# Fitting a nanobody to the DRBM domain of ribonuclease 3

The nanobody covers several β-strands and an adjacent helix on its target, the DRBM domain of Bordetella pertussis ribonuclease 3. This surface mixes small hydrophobic side chains with charged ones, chiefly glutamates.

Target sequence: DAKTLLQEFLQGRKLALPQYTVVATHGAAHSQQFEVECAIPALEIKIVAPGASRRAAEQSAAKVALEAAQA

Starting nanobody: QVQLVESGGGLVQPGGSLRLSCAASGRLFRFYKINWVRQPPGKGLEWVSGIYGFIDAKVYADSVEGRFTIIRDNDKKMVYLQMTSLKTEDTAVYYCAKDLAVFNREITSMDSEGQGTQVTVSS

In silico complex, binder last:
């Protein structure tokens, strides 16, 4: 998954692991949307992405952060 | 680093339209979520709209949905806020911002280097 791929990418470069933070929640309890920030301090990357669960938002943020790290 | 500068504010009558611009710099712009936030006179910051980077999604506060449209142009490194059907309560300084945190419906942090752009809706 994207979190694992990002972790492997950073470990291969001997960089600190990403930091994931919930930065917002929206909607009713049965239909919540989450926003998670994936931060990679060494690369000055902070990517925010949404998801229907915290885990889904983390995976989406990790995917975009990995793309940004390789750009 | 991504740097953001707002422009396009002005004085308009109720029912009028205005387009705000957010000029960005930095090679990673297309990956970042960009937000519009406003501060009405004598009040705190209010989140208005956001547009995600890399994914095709836009979000709006209830108070502006149907009246405001957020637009992103990654090639020109611009984000716009097209405002229509403006009301006096839309009067505020508008900022574009890269990072926000919202807890208990309050903005607790905002990563913006610009001075904002004033929108005044008055008869």
């Amino acid at each position: 998954d994207a979190k694992t791929l990002l972790q492997e990418f950073l470990q291969g470069r001997k960089l600190a692991l990403p930091q994931y933070t919930v930065v917002a929640t929206h909607g009713a309890a049965h239909s919540q949307q989450f926003e998670v920030e994936c931060a990679i301090p060494a690369l000055e990357i902070k990517i925010v992405a949404p998801g229907a669960s915290r885990r889904a938002a983390e995976q989406s943020a990790a995917k975009v952060a990995l793309e940004a790290a390789q750009a | 680093q991504v740097q953001l500068v707002e422009s396009g504010g002005g004085l308009v009558q109720p029912g009028g339209s205005l387009r705000l611009s957010c000029a960005a710099s930095g090679r990673l712009f297309r990956f970042y979520k960009i937000n519009w936030v406003r501060q009405p006179p004598g009040k705190g910051l209010e989140w208005v709209s956001g547009i995600y980077g890399f994914i095709d999604a836009k979000v709006y506060a209830d108070s502006v949905e149907g009246r405001f449209t957020i637009i992103r142009d990654n090639d020109k490194k611009m984000v716009y806020l097209q405002m229509t059907s403006l009301k006096t309560e839309d009067t505020a300084v508008y900022y574009c911002a890269k990072d926000l945190a919202v807890f208990n419906r309050e903005i607790t942090s905002m990563d913006s280097e610009g001075q904002g752009t004033q929108v005044t809706v008055s008869s």

Numbering runs sequentially along each chain and follows no antibody scheme. The covered strands include target residues V22 to H26, E35, E37 and E44 to P50, while the helix presents V64, E67 and A68, with A71 just beyond it.

All structures and outcomes here come from computation, and none is measured in an experiment. Each step makes one or more replacements in the template, the best design so far, and is judged against it.

## 1. Y52->S

The predicted affinity conferred by Y52->S falls far below the template's. In the binder's CDR2 loop, Y52 hydrogen-bonds to target E35 and rests against E35, A49 and P50. With serine, the binder cannot be placed reliably, which suggests that the ring provides important support.

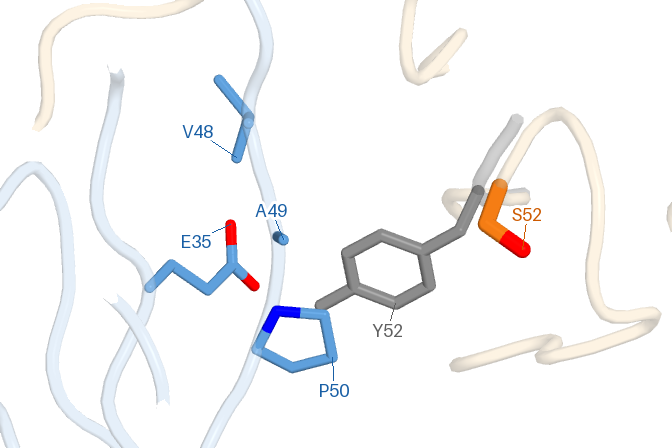
Y52->S overlaid on the template's pose beside target E35, V48, A49 and P50, with the old side chain gray, the new one orange and target residues blue. Only one of the repeated predictions is pictured each time, with dashes for its possible hydrogen bonds; the text goes by what most predictions agree on, which may be fewer bonds.

## 2. R27->V/K33->R

According to the prediction, R27->V/K33->R makes the binder far worse at holding the target. In CDR1, valine loses the hydrogen bond from R27 to the backbone of target A71. Arginine at 33 keeps the salt bridge to target E35 but loses lysine's packing against V48. Either replacement could be responsible.

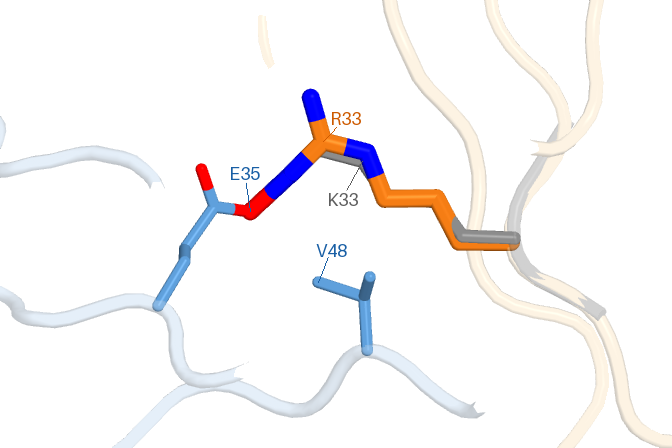
K33->R beside target E35 and V48.

## 3. Y32->K

Introducing Y32->K is expected to raise binding greatly, and this variant becomes the template. The CDR1 tyrosine lies against target K46 and I47 and hydrogen-bonds to the backbone of E44, whereas lysine bonds to the backbone of K46. That exchange alone does not explain so large a gain.

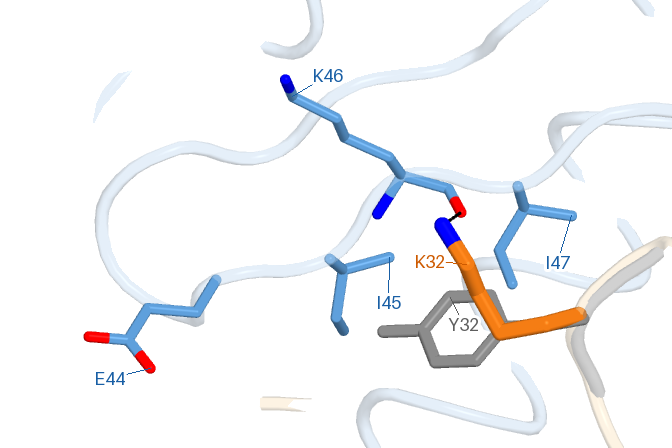
Y32->K beside target E44, I45, K46 and I47.

## 4. G53->K

With G53->K, the modelled affinity trails the template's by a wide margin. G53 in CDR2 only grazes target V64, and the lysine variant has no dependable pose. The loop may need glycine's small size or backbone freedom.

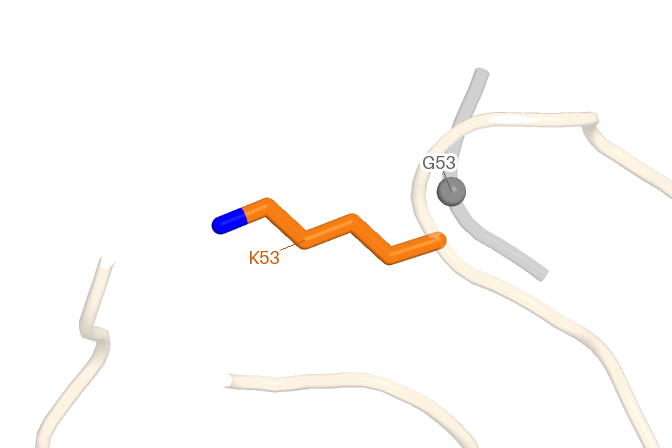
G53->K, with no target residue near enough to draw.

## 5. F31->P

The prediction is that F31->P leaves the binder much less able to hold the target. F31 in CDR1 covers target V64, E67, A68 and A71, while proline reaches I47 and A68. Binder R27 also loses its bond to target A71, and binder I55 shifts from target P50 to V64. Poorer coverage of the helix probably contributes, as may proline's constrained backbone.

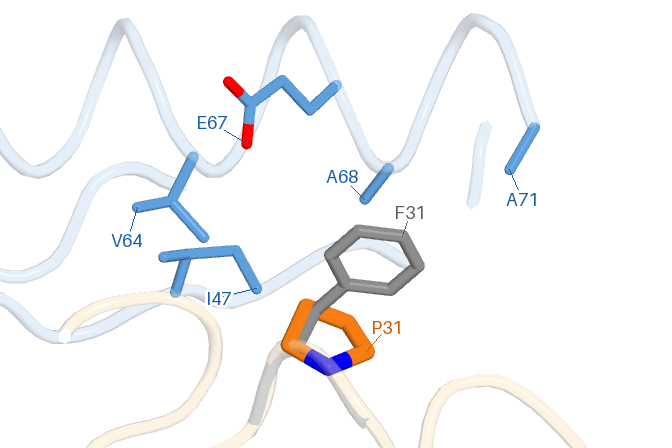
F31->P beside target I47, V64, E67, A68 and A71.

## 6. L100->D

Introducing L100->D is predicted to lower binding. This CDR3 position is marginal, brushing target V23 as leucine and K46 as aspartate, but its neighbors' contacts change. Binder V102 loses its backbone hydrogen bond with target V23, and binder F103 leaves target A24. New contacts, from binder D99 to target V48 and from binder N104 to target A24 and T25, apparently fail to compensate.

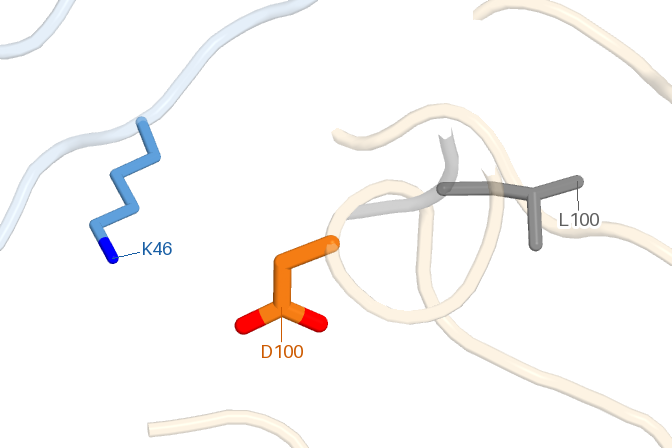
L100->D beside target K46.

## 7. Y52->F

The computed affinity with Y52->F exceeds the template's, so the replacement is carried forward. Removing the hydroxyl costs the hydrogen bond to target E35, but the ring still meets E35, A49 and P50 and adds V48. Binder V102 gains a backbone bond with target T25, which binder F103 now touches, while binder R27 loses its bond to target A71. Together with the serine result, this suggests that the ring matters more than the hydroxyl.

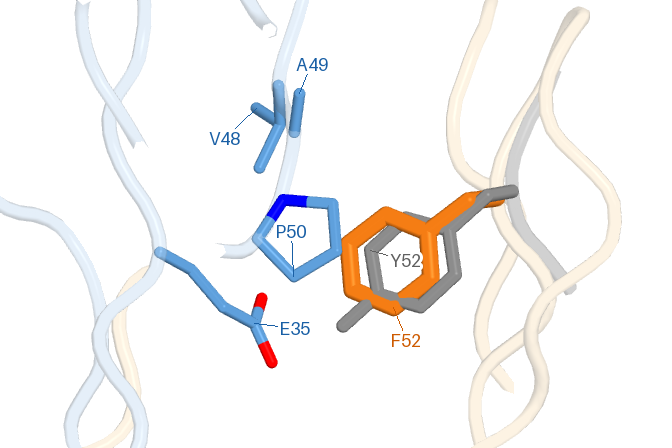
Y52->F beside target E35, V48, A49 and P50.

## 8. F31->H/F103->Y

According to the prediction, F31->H/F103->Y weakens the binder's hold. Histidine retains target V64, E67 and A68 but loses A71. F103 lies along target V22 to T25, whereas tyrosine finds no lasting contact. Binder V102 also loses its bond with target T25, although binder L28 gains target A68. Both rings become more polar, and their effects cannot be separated.

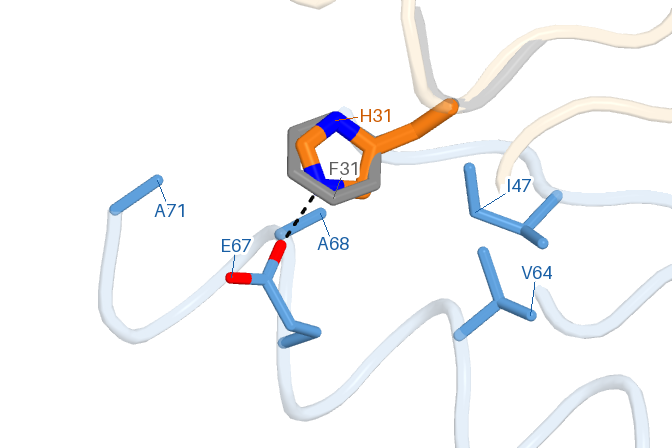
F31->H beside target I47, V64, E67, A68 and A71.

## 9. F54->G/R105->G

Introducing F54->G/R105->G raises predicted binding, and both replacements join the template. F54 in CDR2 rests on target V64 and E67, while glycine only skims V64. Position 105 in CDR3 has no stable contact in either form. Binder I55 moves from target P50 to A49 and V64, so CDR2 may settle more favorably, but neither replacement can take the credit alone.

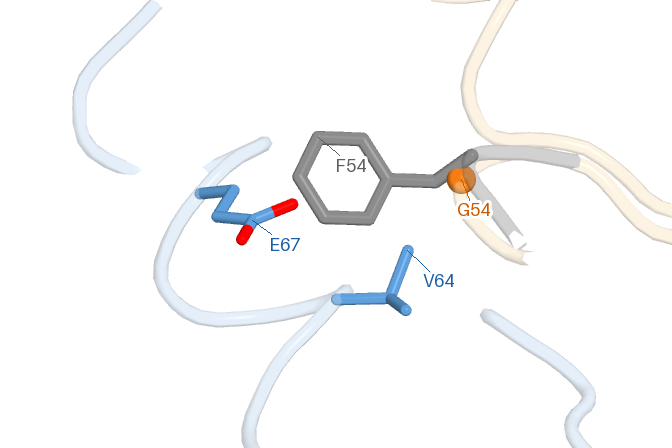
F54->G beside target V64 and E67.

## 10. I55->L

The predicted affinity with I55->L roughly equals that of the template, which is retained. Isoleucine contacts target A49 and V64, and leucine contacts P50 and V64. Either hydrophobic shape seems able to bridge strand and helix.

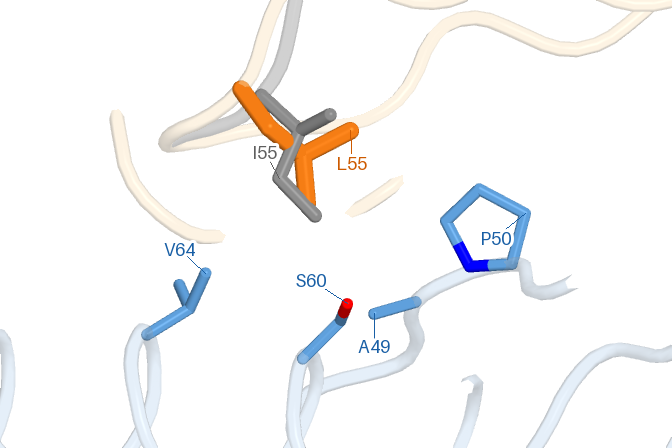
I55->L beside target A49, P50, S60 and V64.

## 11. V102->A

As modelled, V102->A makes the binder about as good at holding the target, and the template keeps valine. The backbone bond with target V23 survives, while the one with T25 disappears. Contact through the main chain may explain why a smaller side chain is tolerated.

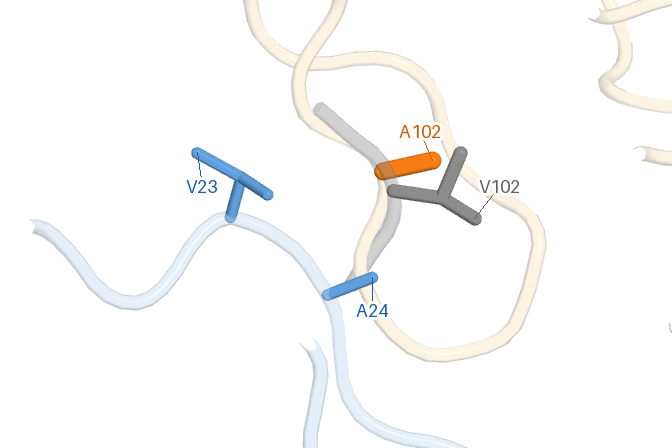
V102->A beside target V23 and A24.

## 12. K32->Y

Introducing K32->Y is expected to leave binding essentially intact, and lysine stays. Tyrosine trades the bond to the backbone of target K46 for packing against K46 and I47. This reverses step 3 without undoing its large gain, so lysine's advantage seems to depend on the surrounding sequence, which has since changed.

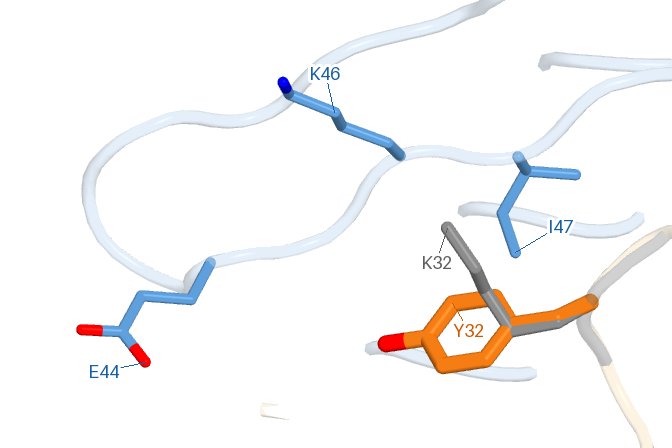
K32->Y beside target E44, K46 and I47.

## 13. R27->H

The computed affinity with R27->H is close to the template's, so arginine remains. By now R27 only brushes target A68 and A71. Histidine makes no persistent contact, but there is apparently little to lose.

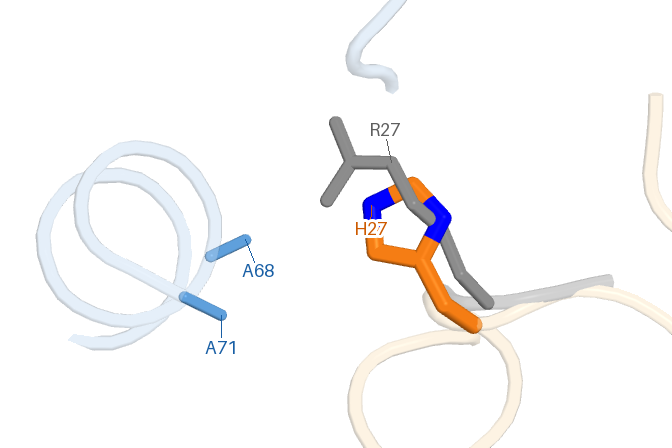
R27->H beside target A68 and A71.

## 14. G54->V/V102->P

In the prediction, G54->V/V102->P loosens the binder's hold. Valine at 54 settles against target V64, and binder I55 gains target P50. Proline at 102 loses the backbone bonds with target V23 and T25, while binder A101 and F103 lose target V23 and V22, respectively. Proline lacks the amide hydrogen used in strand pairing, a plausible cause, though the replacement at 54 may contribute.

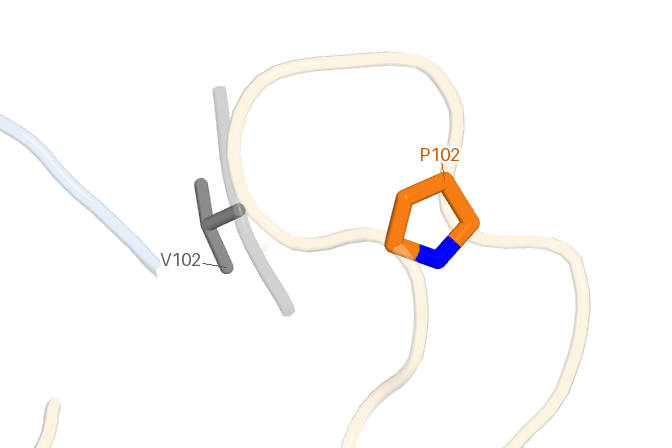
V102->P with the old binder overlaid on the new pose and no target residue near enough to draw.

## 15. R27->M

Introducing R27->M leaves predicted binding about the same, and the template stands. Methionine gives up arginine's faint contact with target A68 and A71 and forms nothing lasting. As with histidine, the positive charge appears dispensable.

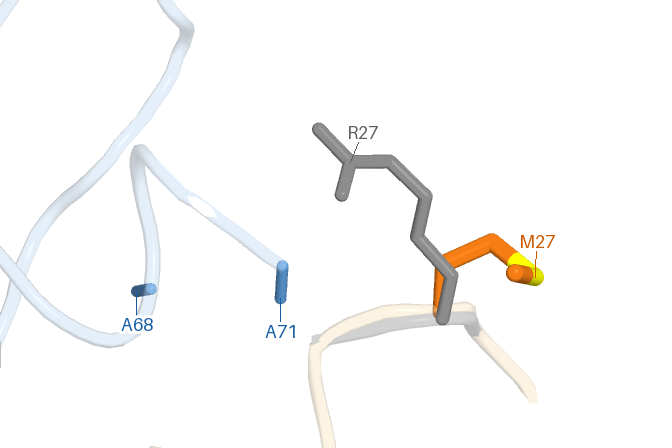
R27->M beside target A68 and A71.

## 16. L28->F/R30->G

The modelled affinity conferred by L28->F/R30->G trails the template's. In CDR1, L28 lightly touches target E44, I45 and A68, and phenylalanine sits more firmly on I45 and A68. Glycine loses R30's glancing contact with target A71. These contacts do not explain the decline or show which replacement causes it.

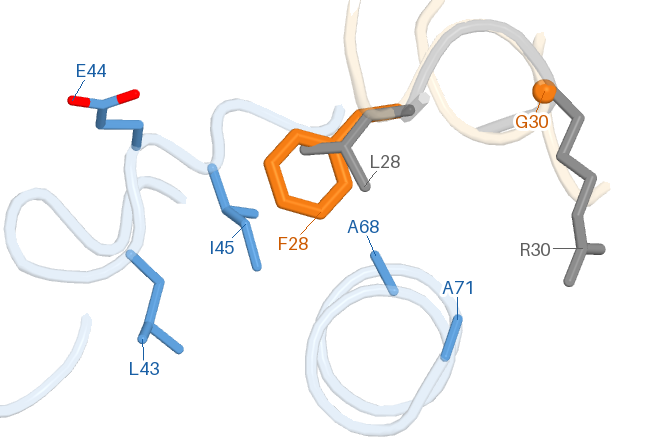
L28->F/R30->G beside target L43, E44, I45, A68 and A71.

## 17. K33->I

According to the prediction, K33->I makes the binder worse at holding the target. Isoleucine preserves the packing against target V48 but cannot form the salt bridge with E35, which suggests that the charge pair matters.

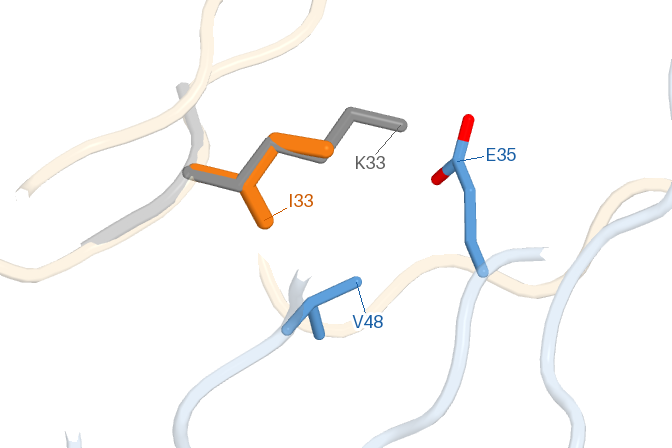
K33->I beside target E35 and V48.

## The resulting design

The best design is the template from step 9. It carries Y32->K/Y52->F/F54->G/R105->G and is predicted to bind far better than the start, with a confidently modelled interface.

Final sequence: QVQLVESGGGLVQPGGSLRLSCAASGRLFRFKKINWVRQPPGKGLEWVSGIFGGIDAKVYADSVEGRFTIIRDNDKKMVYLQMTSLKTEDTAVYYCAKDLAVFNGEITSMDSEGQGTQVTVSS

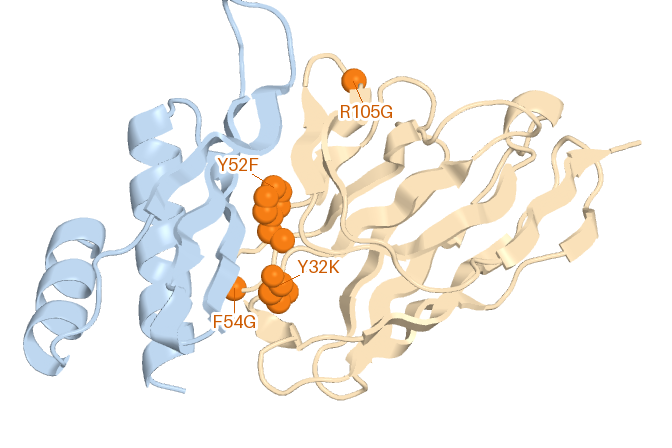
The final complex, with the target pale blue, the binder pale orange and side chains that differ from the start as orange spheres.

## What this target wants from a binder

The predictions favor phenylalanine at binder position 31, over the target helix, and at 52, over target E35 and V48 to P50. They also favor lysine at 33, whose charge pairs with target E35 while its side chain meets V48.

In CDR3, the favored arrangement pairs the backbone of binder 102, as valine or alanine, with target V23 and lays binder F103 along that strand. In CDR2, it has glycine at 53 and isoleucine or leucine at 55, against target V64. Glycines at binder 54 and 105 are supported only as a pair. In the final template, position 27 tolerates histidine or methionine, and 32 accepts lysine or tyrosine.

The predictions argue against proline at binder 31, isoleucine at 33, serine at 52, lysine at 53 and aspartate at 100. They also disfavor R27->V/K33->R, F31->H/F103->Y, G54->V/V102->P and L28->F/R30->G, although the cost of each individual replacement in these pairs remains unknown.